The target was a histidine kinase from Cytophagales, possibly a single domain of it.

Target sequence: MVDVLYVEDNPNDADIFSRLIRKLNRPITYTVISSGSEAIEYLTGKGRYEQQRTVLPKLVLMDLNLDGVSGFDVVEQARALERTRHIPIVAFSTSDNPNDIKSAYDAGINAYVVKPGSYQETGDVLEKLCDFWLGNNTRTDYK

Starting nanobody, numbered sequentially like the target: EVQLVESGGGLVQAGGSLRLSCVASGIIVKSYGFAWYRQPPGNERDWVATIGLRRIKYADSVKGRFTVSRDNAKNTLYLQMNSLEPEDTATYYCWDLYNTIWGQGTLVTVSS

This is the structural model for those sequences.
Amino acid sequence: MVDVLYVEDNPNDADIFSRLIRKLNRPITYTVISSGSEAIEYLTGKGRYEQQRTVLPKLVLMDLNLDGVSGFDVVEQARALERTRHIPIVAFSTSDNPNDIKSAYDAGINAYVVKPGSYQETGDVLEKLCDFWLGNNTRTDYK
Amino acid sequence: EVQLVESGGGLVQAGGSLRLSCVASGIIVKSYGFAWYRQPPGNERDWVATIGLRRIKYADSVKGRFTVSRDNAKNTLYLQMNSLEPEDTATYYCWDLYNTIWGQGTLVTVSS
Repeated sequence: MVDVLYVEDNPNDADIFSRLIRKLNRPITYTVISSGSEAIEYLTGKGRYEQQRTVLPKLVLMDLNLDGVSGFDVVEQARALERTRHIPIVAFSTSDNPNDIKSAYDAGINAYVVKPGSYQETGDVLEKLCDFWLGNNTRTDYK
Repeated sequence: EVQLVESGGGLVQAGGSLRLSCVASGIIVKSYGFAWYRQPPGNERDWVATIGLRRIKYADSVKGRFTVSRDNAKNTLYLQMNSLEPEDTATYYCWDLYNTIWGQGTLVTVSS
């Protein structure tokens, strides 16, 4: 029942996401996780989440620049695990560096989105991401 | 069953060096990512370093002093710690990114 998992360690960016998602004309459930290690535990259902019933998200929005275990490592781990291998993962990063983009695709992302510079543009991008990945994209039912 | 066993902790004077080992069984260290964490007394577990499939990353507080490596023949991960400071005192854990398994930890105490 989680539409979007957003992995983001900057509290301002997490707050912006939360506000913008709530303004959309559709009910979107989401979880924000602030570290790569916690994100892996959420996706595997282990560690902090062993006694919780975590539901796999329909979309992962991934900030690649995380302190600690990086977003690149989270993506690689998700692709190695059968239960999460097919989840759509979209990088959402301030970097437009070609090497970062290539490394993210090598790690296994489905799409790379450079964070816009304004609140309004971020809202427009988030709406488009949700429309496609939650609406038009056909997902597996693998749990 | 995957197991991780840390060793090599102990008491060392500030400025000294120590090498921690994490021996893995049930998993091939060459093929998976691992991380080192530490838990100072009375504090939360802090990330130290990650040795991933394509990259190695260090916490700013240990960069230049600590080095992670693999020994594929011994199926072992190492954390080489140089220029140790009292703030490095903690229980050190290795963590398997693939199975999300922790070792039991090994205590490092750095005296001034």

All structures and effects on binding described here came from calculation, not from experiment.

## Mutant 1: CDR2 and CDR3

The nanobody received p.Gly52Val, p.Leu53Phe and p.Leu97Ile. The starting design had no reliable pose, so the old residues had no assignable contacts. The predicted effect was negative. Placement remained uncertain, leaving the loss unexplained, and the starting sequence stayed the working design.

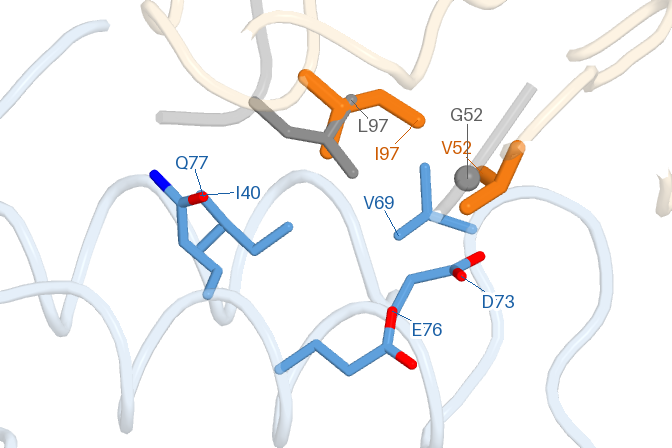
Mutations p.Leu97Ile and p.Gly52Val, old side chains gray and new ones orange, with target Ile40, Val69, Asp73, Glu76 and Gln77 in blue. In every panel, a dashed line is a polar contact in that particular model; only those that persist from model to model count as bonds in the text.

## Mutant 2: Arg55 and Trp95

Next came p.Arg55Tyr and p.Trp95Ile, again at positions without known partners. The calculation disfavored the pair. No trustworthy pose emerged to show why.

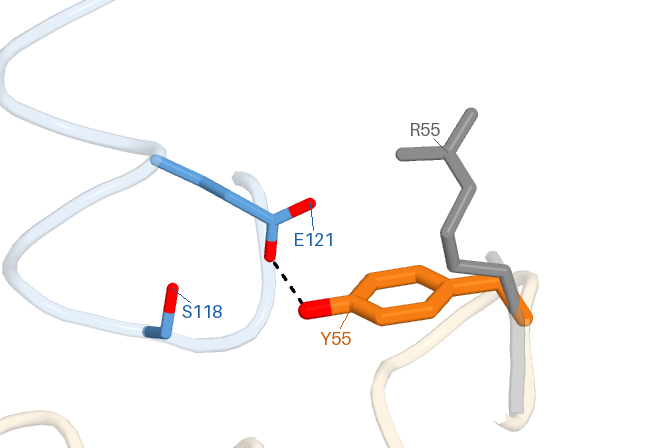
Mutation p.Arg55Tyr with target Ser118 and Glu121, the old binder superimposed on the new pose.

## Mutant 3: Arg55

On its own, p.Arg55Phe replaced the still unplaced CDR2 arginine. This mutant was a poorer predicted binder. Losing the charge may have mattered, but no dependable contacts could confirm that.

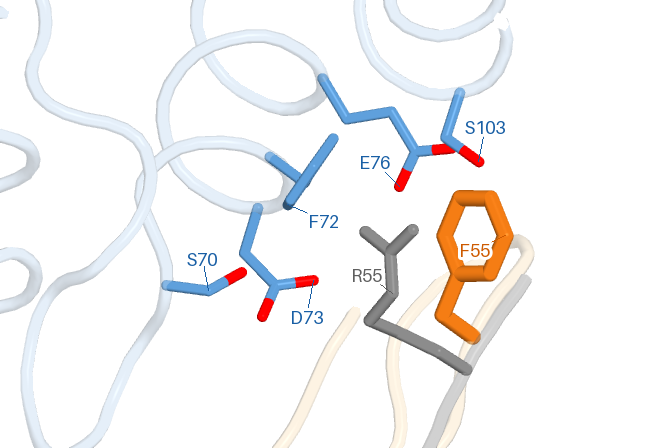
Mutation p.Arg55Phe with target Ser70, Phe72, Asp73, Glu76 and Ser103.

## Mutant 4: Leu97 and Tyr98

Two CDR3 neighbors with no established contacts changed through p.Leu97Phe and p.Tyr98Val. Together they were expected to enhance affinity, and the mutant became the working design. A credible pose appeared: Phe97 lay against target Ile40, Val69, Asp73 and Gln77, and Val98 against target Leu81. Covering these partly hydrophobic surfaces probably anchored the loop, though neither mutation was tested alone.

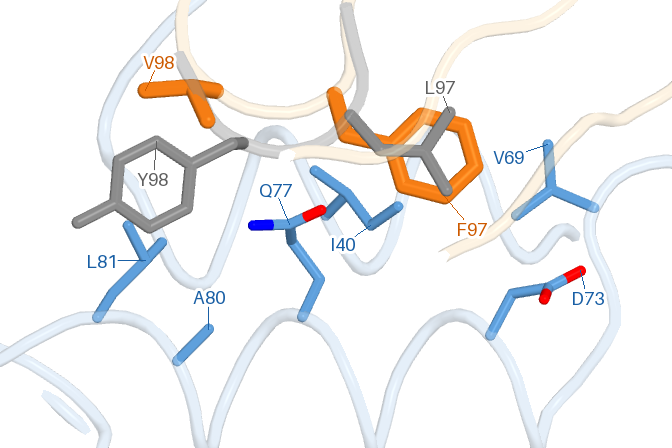
Mutations p.Leu97Phe and p.Tyr98Val with target Ile40, Val69, Asp73, Gln77, Ala80 and Leu81.

## Mutant 5: Arg54 and Trp95

This mutant combined p.Arg54His and p.Trp95Arg. Arg54 had rested on target Glu76 and hydrogen-bonded to the backbone of target Asp106, while Trp95 had covered target Ser37, Ile40 and Glu41. The result was inferior by the score, and the pose became uncertain. Histidine may have been too short, or arginine a poor substitute for a broad ring.

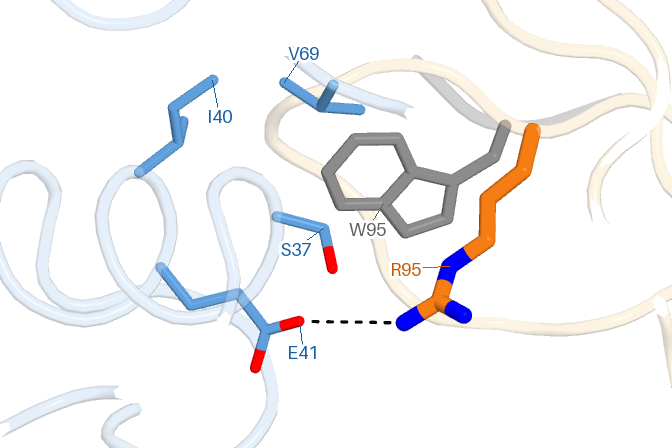
Mutation p.Trp95Arg with target Ser37, Ile40, Glu41 and Val69.

## Mutant 6: All three loops

The mutations were p.Gly33Arg, p.Arg55Phe and p.Thr100Glu. Gly33 had made a backbone hydrogen bond to target Gln77, and Arg55 had touched target Phe72 and formed a salt bridge with Glu76. Thr100 had contacted target Glu41 and hydrogen-bonded to the backbone of target Gly47.

The predicted effect was strongly negative, and no reliable pose survived. Crowding at position 33, loss of the salt bridge and repulsion from target Glu41 were all possible causes.

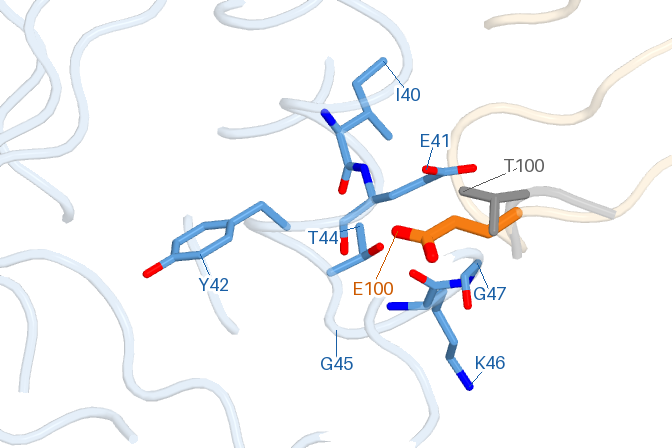
Mutation p.Thr100Glu, superimposed on the earlier design's pose, with target Ile40, Glu41, Thr44, Lys46 and Gly47.

## Mutant 7: Arg55

The single mutation p.Arg55Tyr replaced the side chain that met target Phe72 and Glu76. It was expected to reduce affinity sharply. The nanobody could no longer be placed with confidence. Tyrosine can stack against phenylalanine but cannot form a salt bridge, suggesting that the positive charge mattered.

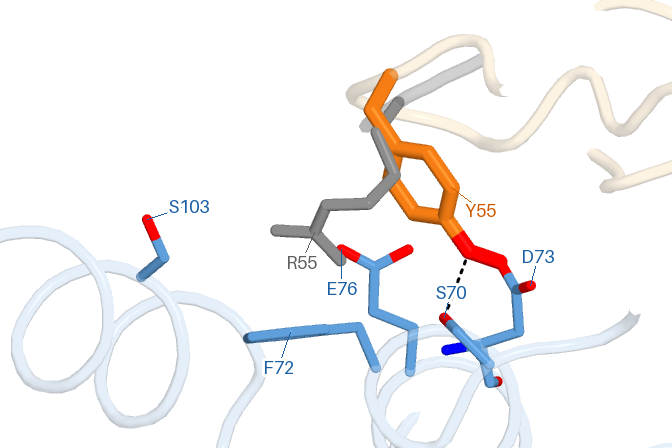
Mutation p.Arg55Tyr with target Ser70, Phe72, Asp73, Glu76 and Ser103.

## Mutant 8: Asn99

In CDR3, p.Asn99Glu changed a residue that only grazed target Lys46. This gave a much better predicted binder, which became the working design. Glu99 formed a salt bridge with that lysine, so a complementary charge probably turned a marginal contact into a useful one.

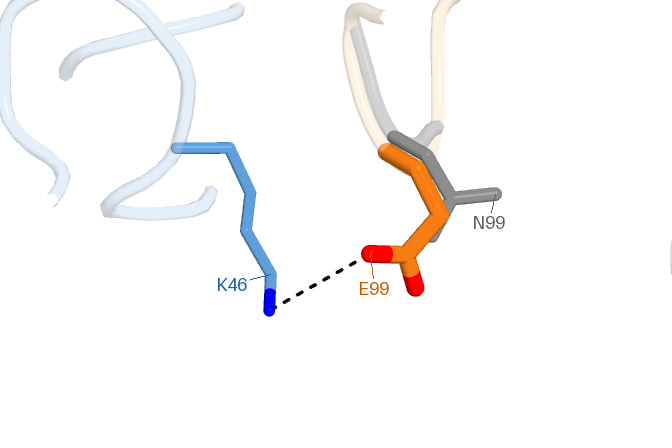
Mutation p.Asn99Glu with target Lys46.

## Mutant 9: CDR1 and Lys57

Here p.Ser31Arg, p.Tyr32Ser and p.Lys57Asn came together. Ser31 had lacked a steady partner, Tyr32 had leaned on target Leu81, and Lys57 had hydrogen-bonded to the backbones of target Leu66 and Gly68. The calculation strongly favored the combination, making it the working design.

Arg31 gained a backbone hydrogen bond to target Gln77, while Ser32 brushed that glutamine and Asn57 brushed target Asp73. The binder's Leu53 shifted from target Glu76 to Gln77. A better fit around Gln77 may have outweighed the lost contacts.

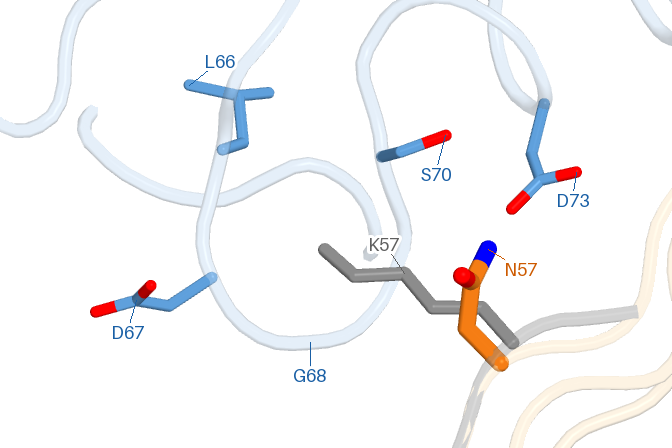
Mutation p.Lys57Asn with target Leu66, Asp67, Gly68, Ser70 and Asp73.

## Mutant 10: Arg31 and Ser32

The reversions p.Arg31Ser and p.Ser32Tyr replaced two residues that met target Gln77, leaving Asn57 in place. The mutant was far inferior by the score and was set aside. Tyr32 regained target Leu81, but the binder's Val98 lost it, and both Ser31 and Leu53 lacked contact with target Gln77. The CDR1 pair therefore mattered, perhaps because tyrosine displaced better contacts.

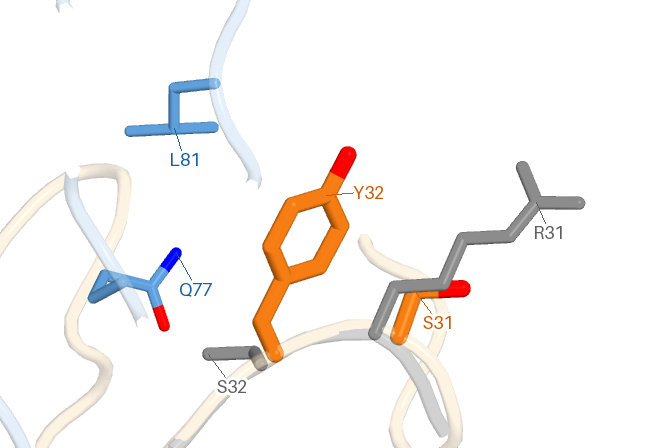
Mutations p.Ser32Tyr and p.Arg31Ser with target Gln77 and Leu81.

## Mutant 11: Arg31

With p.Arg31Asn, a shorter, neutral residue replaced the arginine whose backbone bonded to target Gln77. Predicted affinity was essentially unchanged, and the working design kept Arg31. Asn31 made the same backbone bond, suggesting that the charge was dispensable.

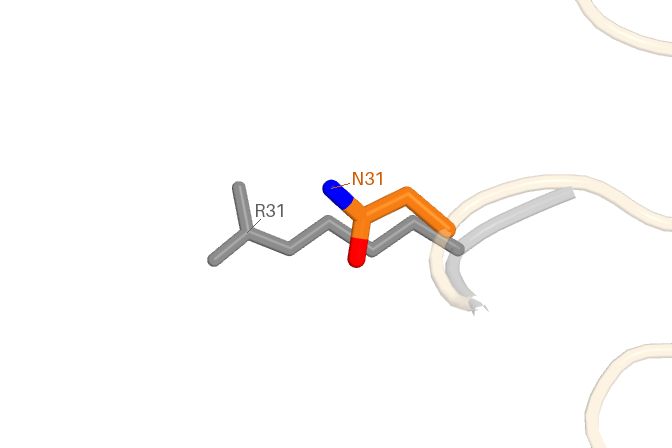
Mutation p.Arg31Asn, with no target residue near enough to be drawn.

## Mutant 12: Gly33

Mutation p.Gly33Ile added a branched side chain where glycine had made a backbone hydrogen bond to target Gln77. The calculation strongly disfavored it, and the pose became unreliable. The close backbone approach probably left little room for bulk.

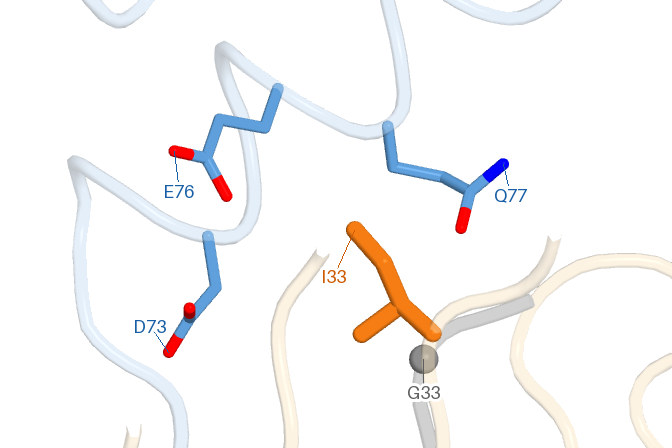
Mutation p.Gly33Ile with target Asp73, Glu76 and Gln77.

## Mutant 13: Gly33 and Arg54

This mutant paired p.Gly33His with p.Arg54Val. Gly33 had bonded to target Gln77, and Arg54 had reached target Glu76 and Asp106. A large reduction in affinity was predicted.

His33 contacted and hydrogen-bonded to target Glu76, which Val54 scarcely reached, and Glu99 added packing against target Lys46. However, the binder's Arg31, Gly33 and Leu53 contacts with target Gln77 vanished, as did Arg55's with target Asp73. Bulk at 33 or lost reach at 54 could have been responsible.

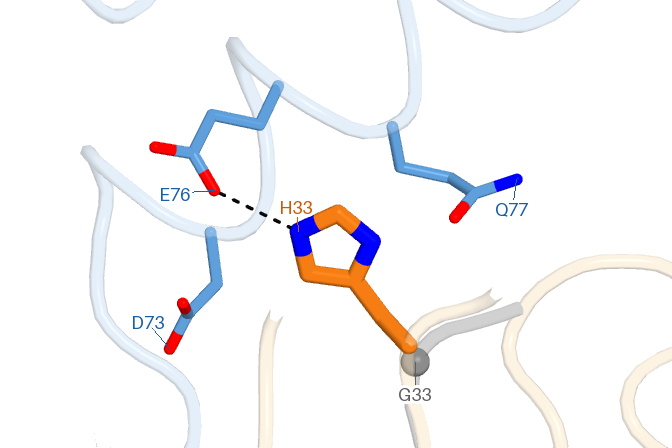
Mutation p.Gly33His with target Asp73, Glu76 and Gln77.

## Mutant 14: Ser32, Arg54 and Thr100

The mutations were p.Ser32Gln, p.Arg54Lys and p.Thr100Val. Ser32 had skimmed target Gln77, Arg54 had engaged target Glu76 and Asp106, and Thr100 had met target Glu41, Lys46 and Gly47. The predicted effect was about neutral, so the working design stood.

Gln32 and Lys54 kept their predecessors' contacts, while Val100 traded the hydrogen bond to target Gly47 for packing against Thr44. The binder's Arg31, Trp95 and Phe97 lost target Gln77, Glu41 and Asp73, respectively. Those contacts were apparently expendable or compensated.

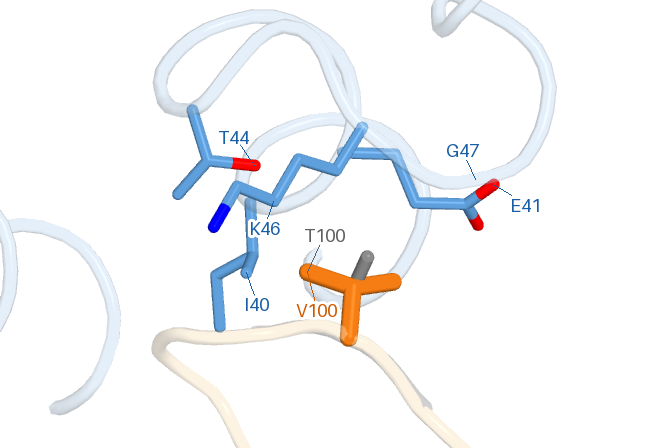
Mutation p.Thr100Val with target Ile40, Glu41, Thr44, Lys46 and Gly47.

## Mutant 15: Ser32, Val98 and Glu99

Mutations p.Ser32Tyr, p.Val98Tyr and p.Glu99Asp altered residues that touched target Gln77, Leu81 and Lys46, respectively. The mutant was a far poorer predicted binder. Both tyrosines lay on target Leu81, Tyr32 also met Gln77, and Asp99 kept the salt bridge, but Arg31 lost its bond to target Gln77. Two rings may have crowded one patch, although the shorter acid could also have contributed.

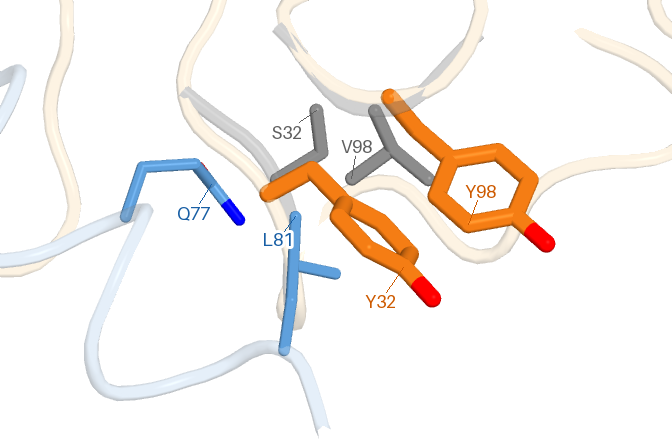
Mutations p.Val98Tyr and p.Ser32Tyr with target Gln77 and Leu81.

## What the predictions favored

Mutant 9 was the best design, a far better predicted binder than the start. It carried p.Ser31Arg, p.Tyr32Ser, p.Lys57Asn, p.Leu97Phe, p.Tyr98Val and p.Asn99Glu.

Final sequence: EVQLVESGGGLVQAGGSLRLSCVASGIIVKRSGFAWYRQPPGNERDWVATIGLRRINYADSVKGRFTVSRDNAKNTLYLQMNSLEPEDTATYYCWDFVETIWGQGTLVTVSS

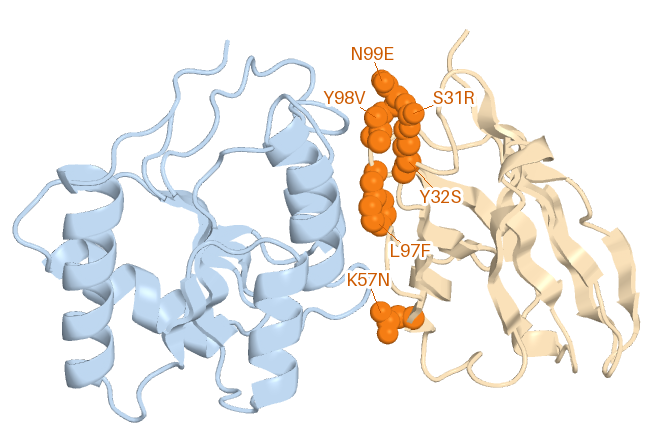
The final complex, target pale blue and binder pale orange, with side chains that differ from the start as orange spheres.

The predictions favored a hydrophobic CDR3 center: Trp95 and Phe97 over target Ile40 and its surroundings, with compact Val98 on target Leu81. Complementary charges flanked it, with Glu99 facing target Lys46 and Arg55 facing target Glu76. Binder position 54 suited a long basic side chain reaching target Asp106. Around target Gln77, the preference was for Gly33, with Arg or Asn at 31 and a nonaromatic polar residue at 32. Position 100 accepted Thr or, alongside other mutations, Val.

The clearest things to avoid were bulk at binder position 33 and an aromatic replacement for Arg55. Restoring Tyr32 or replacing Trp95 also accompanied predicted losses, though only in combination with other mutations.